A phenylalanine sits in a loop of the target, a TIGR03067 domain-containing protein, at a site that also includes nonpolar side chains and a short acidic stretch. The binder is a nanobody of 113 residues. All structures and binding effects here come from a structure prediction model, so they are plausible estimates rather than measurements.

Target sequence: MNAKLLAGFLLAVMAIGAAPESNGDLPRLQGRWETKVGLRKATVVSIEIKGNAVVATIATPQGRKIQADGELKIDETTTPKALDWVKFTTLDGEEVPEMHAIYRLEEGRLYIRSGGFNDHRPTGFDPGEGVWANVLVFERPAN

Starting nanobody: DVQLQASGGGSVQAGGSLRLSCVASQNIGKFVVYGWYRQVPGSQRERVALIFKGIDFYAGSVEGRFTISRDNAKNSIYLQMNNLKPEDSAVYYCRAVGKRPYWGQGTQVTVSS

Numbering runs sequentially along each chain and follows no antibody scheme. Each design edits the reference, meaning the best nanobody so far, and is compared with it. The starting nanobody is the first reference.

## Design 1: positions 32 and 99

In CDR1, the binder's Val32 grazes the target's Glu95 and Pro97, while Lys99 in CDR3 just reaches the target's Asn118. What happens with isoleucine in place of Val32 and threonine in place of Lys99?

Result: Predicted binding is weaker, and the reference stays. The model cannot place this nanobody with confidence, so there are no new contacts to explain the loss or to assign it to either edit.

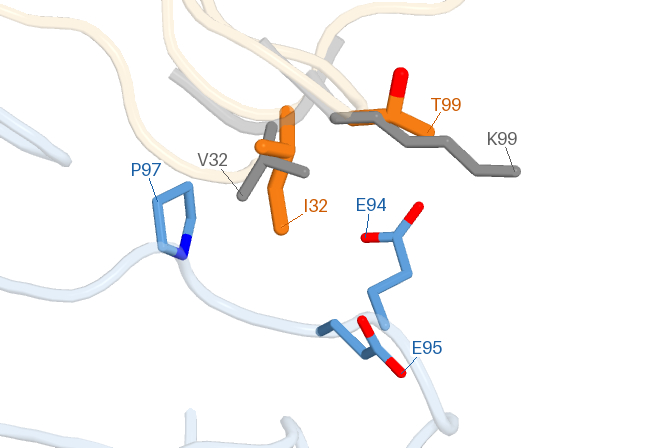
Isoleucine in place of Val32 and threonine in place of Lys99 near the target's Glu94, Glu95 and Pro97, with old side chains gray, new ones orange and target residues blue. Dashes in these pictures mark polar contacts in a single prediction; some don't hold up in repeat predictions, and the text doesn't count them.

## Design 2: positions 52 and 95

Phe52 in the binder's CDR2 rests against the target's Ile58 and Val96. Arg95 in CDR3 hydrogen-bonds to the target backbone at Phe117 and Asn118. How does the nanobody fare with tyrosine in place of Phe52 and tyrosine in place of Arg95?

Result: The pair is predicted to weaken binding and is dropped. No reliable pose emerges. A hydroxyl at position 52 may suit its nonpolar surroundings poorly, and tyrosine cannot reproduce arginine's array of hydrogen-bond donors, but either edit could be responsible.

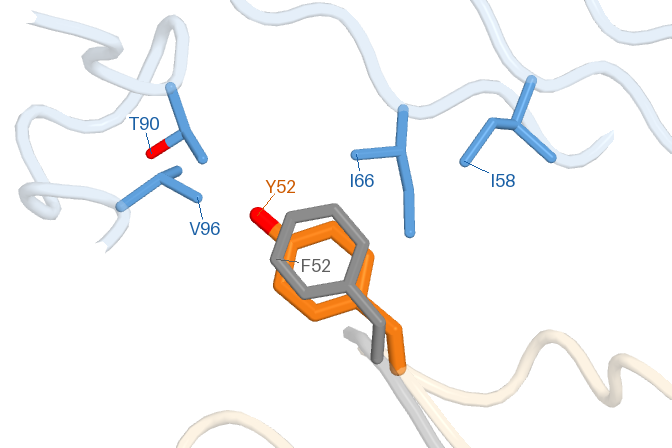
Tyrosine in place of Phe52, with the target's Ile58, Ile66, Thr90 and Val96.

## Design 3: positions 32 and 54

The binder's Val32 only brushes the target's Glu95 and Pro97, and Gly54 in CDR2 makes slight contact with the target's Arg64. What follows from isoleucine in place of Val32 together with asparagine in place of Gly54?

Result: Predicted affinity increases, and this design becomes the reference. Ile32 nestles against the target's Glu94, Val96 and Pro97, while Asn54 skims its Arg64, Lys65 and Ile66. The binder's Lys53 gains contact with the target's Thr90 but loses a backbone hydrogen bond to Arg64.

Isoleucine's extra carbon plausibly fills a gap, although neither edit is tested alone. Ile32 also appears in design 1, so the accompanying edit evidently matters.

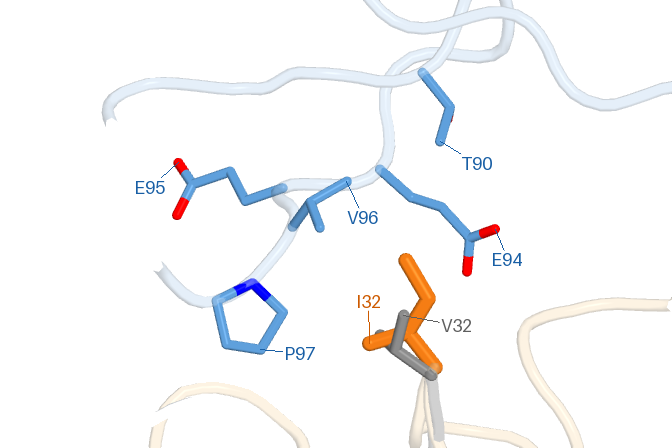
Isoleucine in place of Val32, with the target's Thr90, Glu94, Glu95, Val96 and Pro97.

## Design 4: position 54

The binder's Asn54 lies lightly along the target strand carrying Arg64, Lys65 and Ile66. What is the effect of phenylalanine in place of Asn54?

Result: This design is predicted to bind more weakly, so Asn54 stays. The ring presses more closely on those same target residues, but the binder's Lys53 loses the target's Thr90, and its Ile55 loses Arg64. The added bulk probably gains contact at the expense of its neighbours in the loop.

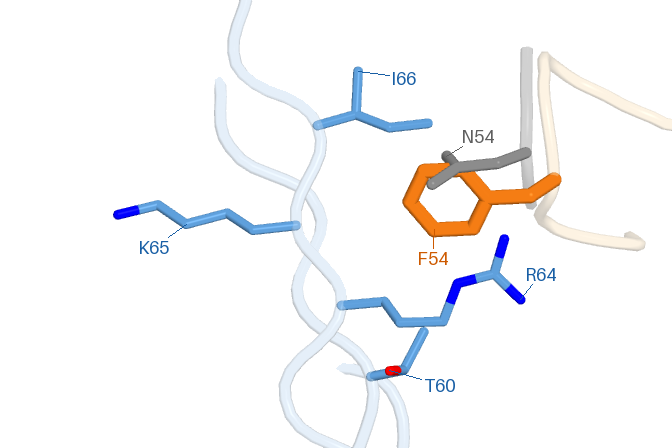
Phenylalanine in place of Asn54, with the target's Thr60, Arg64, Lys65 and Ile66.

## Design 5: position 57

Phe57 in the binder's CDR2 leans on the target's Ile58. Tyrosine in place of Phe57 adds one hydroxyl to the ring. How does that affect the interface?

Result: Predicted binding is much weaker, and the edit is discarded. The model finds no pose it trusts. A likely reason is that the ring occupies a nonpolar spot, where a hydroxyl would give up water without finding a hydrogen-bond partner.

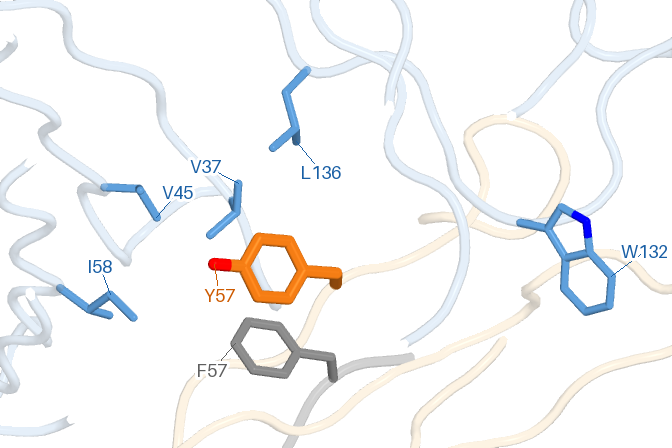
Tyrosine in place of Phe57, with the target's Val37, Val45, Ile58, Trp132 and Leu136.

## Design 6: position 52

In the reference, the binder's Phe52 sits among the target's Ile58, Ile66, Val96 and Phe117. What does leucine in place of Phe52 do?

Result: The edit is predicted to strengthen binding, giving a new reference. Leu52 keeps contact with the target's Ile66 and Phe117 while letting go of Ile58 and Val96, and the binder's Val33 now meets the target's Pro97. A smaller side chain that is still hydrophobic may let the surrounding surfaces settle closer together.

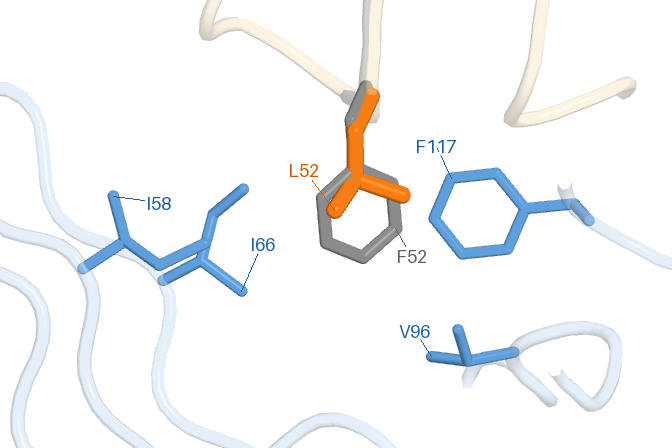
Leucine in place of Phe52, with the target's Ile58, Ile66, Val96 and Phe117.

## Design 7: position 56

Asp56 in the binder's CDR2 makes glancing contact with the target's oppositely charged Arg64. What comes of alanine in place of Asp56?

Result: Predicted affinity is essentially unchanged, and the reference keeps Asp56. Ala56 has no consistent contact with the target. The charge pairing seems to contribute little here, perhaps because water competes for both partners.

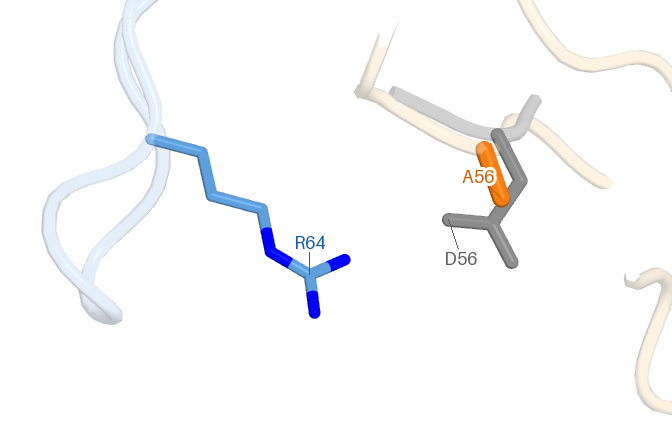
Alanine in place of Asp56, with the target's Arg64.

## Design 8: position 53

Lys53 in the binder's CDR2 forms salt bridges with the target's Asp92 and Glu94, and also lies against its Ile66. How does binding respond to tyrosine in place of Lys53?

Result: Predicted affinity decreases sharply, so Lys53 is retained. The nanobody adopts a different pose, in which Tyr53 touches and hydrogen-bonds to the target's Glu71. A neutral ring cannot replace the salt bridges, and their loss probably unseats the original arrangement.

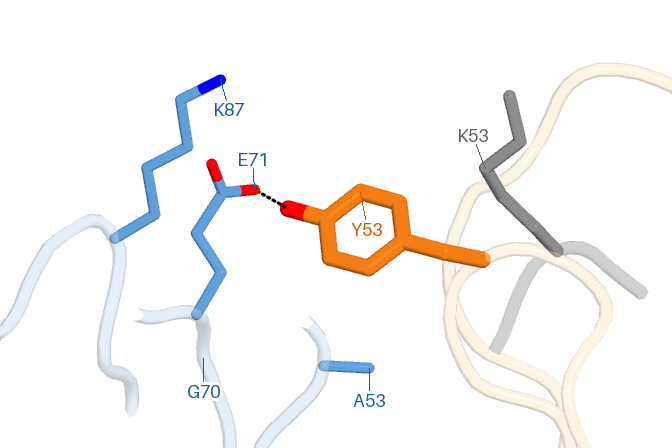
Tyrosine in place of Lys53, with the old binder laid onto the new pose near the target's Ala53, Gly70, Glu71 and Lys87.

## Design 9: positions 32 and 52

The binder's Ile32 fits against the target's Glu94, Val96 and Pro97, and Leu52 against its Ile66 and Phe117. What is the outcome with arginine in place of Ile32 and tryptophan in place of Leu52?

Result: Together they are expected to hurt badly, and neither is kept. The nanobody docks differently. Arg32 forms a salt bridge with the target's Asp69 and a hydrogen bond with Thr89, while Trp52 lies over its Ala53, Asp69, Gly70 and Glu71. The larger side chains may not fit the original site, though their separate effects are unknown.

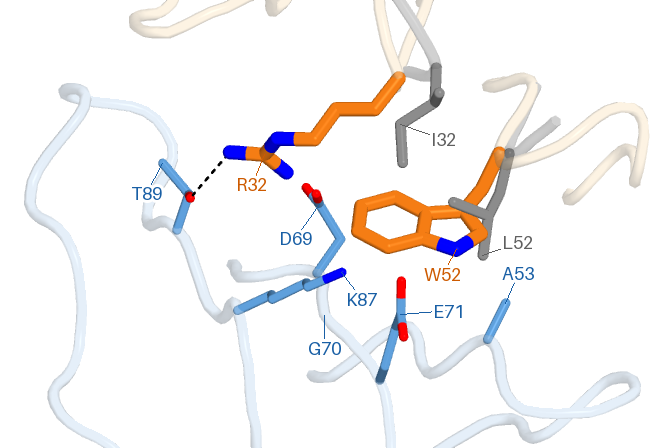
Arginine in place of Ile32 and tryptophan in place of Leu52, with the old binder laid onto the new pose near the target's Ala53, Asp69, Gly70, Glu71, Lys87 and Thr89.

## Design 10: position 53

The binder's Lys53 runs past the target's Ile66 to pair with its Asp92 and Glu94. What happens when the side chain is removed, with glycine in place of Lys53?

Result: The nanobody is predicted to bind far more weakly, and the reference stands. Its placement becomes uncertain. Since glycine and tyrosine both fare poorly, the bulk of tyrosine is unlikely to be the whole story in design 8. Lysine's reach and positive charge appear to be what this spot needs.

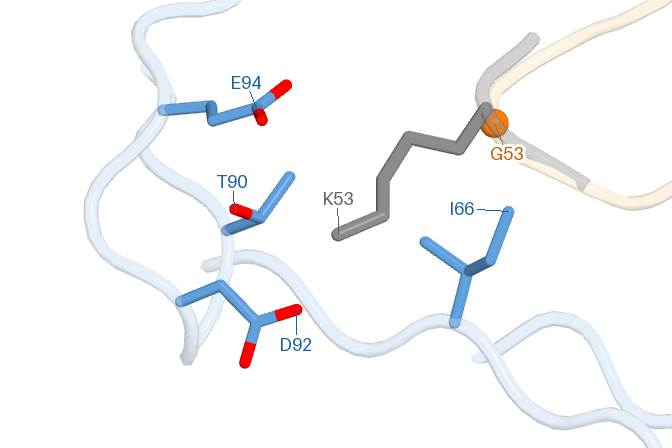
Glycine in place of Lys53, with the target's Ile66, Thr90, Asp92 and Glu94.

## Design 11: position 34

Tyr34 in the binder's CDR1 makes no lasting contact with the target. What does the model make of valine in place of Tyr34?

Result: Predicted binding is stronger, and this design takes over as the reference. Val34 has no regular contact with the target either, so the contacts do not explain the gain. An indirect effect on the shape of the nanobody's loops is possible.

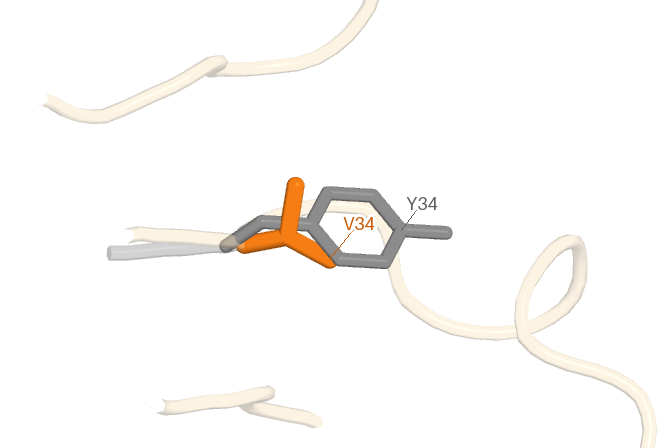
Valine in place of Tyr34, with no target residue close enough to be drawn.

## Design 12: position 54

The binder's Asn54 still skims the target's Arg64, Lys65 and Ile66. How does lysine in place of Asn54 compare?

Result: The edit is expected to hurt and is not carried forward. Lys54 retains only a faint contact with the target's Arg64. Repulsion from that arginine and Lys65 may contribute. Because uncharged phenylalanine also does worse than asparagine, the position may additionally prefer a compact side chain.

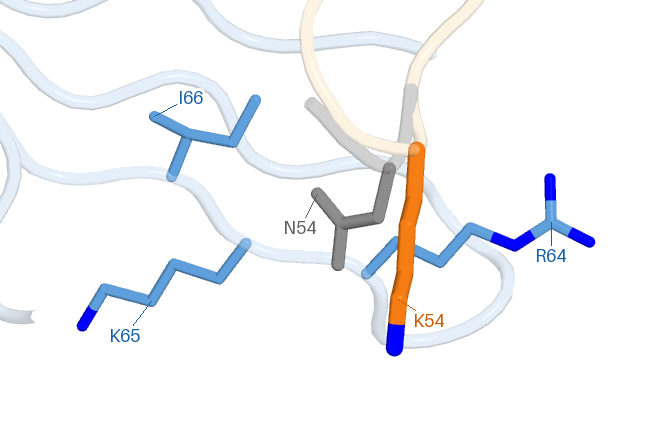
Lysine in place of Asn54, with the target's Arg64, Lys65 and Ile66.

## Design 13: positions 57 and 95

The binder's Phe57 now contacts the target's Ile58 and Trp132, and Arg95 hydrogen-bonds to the target backbone at Phe117 and Asn118. What results from tyrosine in place of Phe57 combined with tyrosine in place of Arg95?

Result: There is a large decrease in predicted affinity, and the reference is unchanged. The pose shifts, leaving Tyr57 only just in reach of the target's Asn134 and Tyr95 of its Phe117. The binder's Val33, Leu52 and Ile55 lose the target's Pro97, Phe117 and Lys65, respectively.

Losing the arginine's hydrogen bonds may add to the damage. However, Tyr57 alone is very costly in design 5, so this design cannot establish what Arg95 is worth.

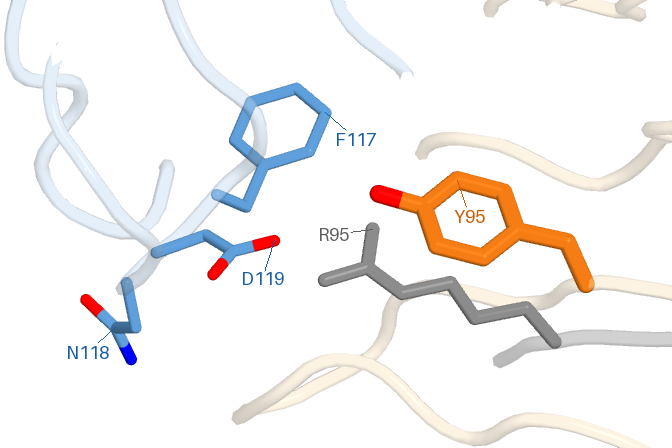
Tyrosine in place of Arg95, with the target's Phe117, Asn118 and Asp119.

## Design 14: positions 57 and 97

The binder's Phe57 rests on the target's Ile58 and Trp132, while Val97 in CDR3 sits against the target's Pro97 and Phe117. What is the effect of serine in place of Phe57 and methionine in place of Val97?

Result: The edits are predicted to weaken binding greatly and are set aside. Ser57 scarcely reaches the target's Trp132. Met97 keeps valine's partners and adds the target's Asn118, and the binder's Glu46 gains the target's Gly130. Meanwhile, the binder's Val33 loses Pro97, and Arg95 loses its hydrogen bond to Asn118.

Removing the nonpolar ring is a plausible cause, but methionine could also be crowding its neighbours.

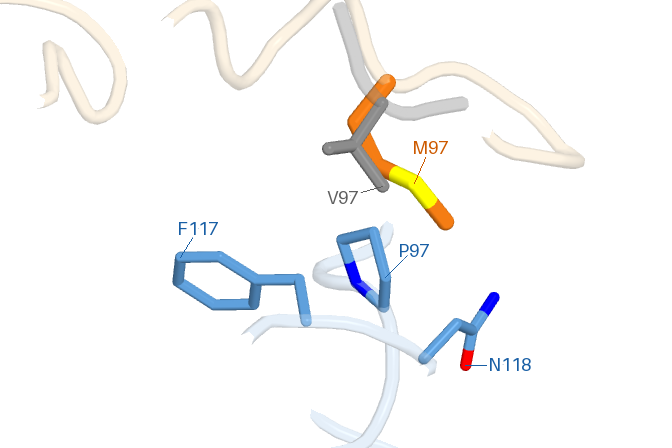
Methionine in place of Val97, with the target's Pro97, Phe117 and Asn118.

## Design 15: position 101

Pro101 in the binder's CDR3 lies against the target's Asn118. How does the nanobody do with tyrosine in place of Pro101?

Result: Predicted binding is weaker, so proline stays. Tyr101 still contacts the target's Asn118, but the binder's Val33 parts from the target's Pro97. Proline restricts the backbone and may hold CDR3 in a shape that suits the rest of the interface.

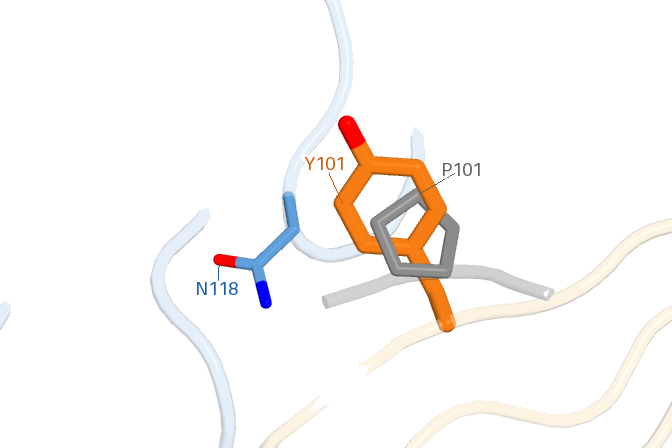
Tyrosine in place of Pro101, with the target's Asn118.

## What the target wants

The best nanobody overall is design 11. It carries isoleucine in place of Val32, valine in place of Tyr34, leucine in place of Phe52 and asparagine in place of Gly54. Its interface is modelled confidently, and its predicted binding is far stronger than that of the starting nanobody.

Final nanobody: DVQLQASGGGSVQAGGSLRLSCVASQNIGKFIVVGWYRQVPGSQRERVALILKNIDFYAGSVEGRFTISRDNAKNSIYLQMNNLKPEDSAVYYCRAVGKRPYWGQGTQVTVSS

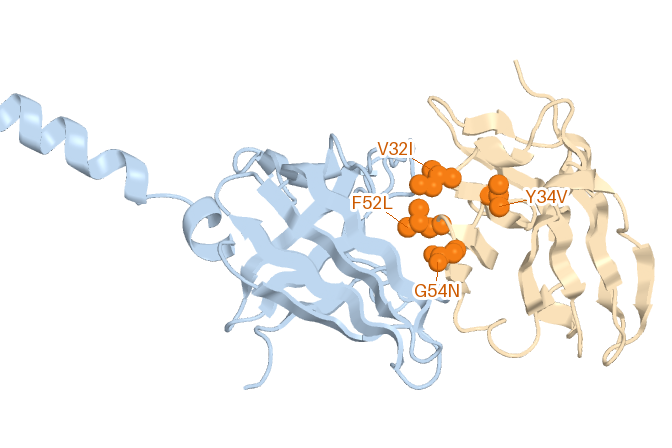
The whole final complex, with the target pale blue, the binder pale orange and the side chains that differ from the start as orange spheres.

The predictions favor a close nonpolar fit around the target's Phe117, which the binder's Val33, Leu50, Leu52 and Val97 all touch. Leucine is preferred to phenylalanine at position 52. Nearby, the binder's Ile32 covers the target's Val96 and Pro97, and Ile55 lies along the strands bearing Ile58 and Ile66.

The clearest predicted needs are lysine at binder position 53, facing the target's Asp92 and Glu94, and phenylalanine at 57, against its Ile58 and Trp132. The predictions also favor compact, neutral asparagine at 54, proline at 101 and, for unclear reasons, valine at 34. Arg95 is worth keeping for its hydrogen bonds to the target backbone, although it is never edited alone. Asp56 forms a salt bridge with the target's Arg64 in the final model, yet replacing it in an earlier reference makes little difference.

The predictions argue against removing the charge at binder position 53, adding a hydroxyl at 57, or placing a bulky or positive side chain at 54. Larger rings at 52 also look unpromising, though they appear only alongside other edits. Across the site, extra contact by one side chain is not favored when its neighbours lose theirs.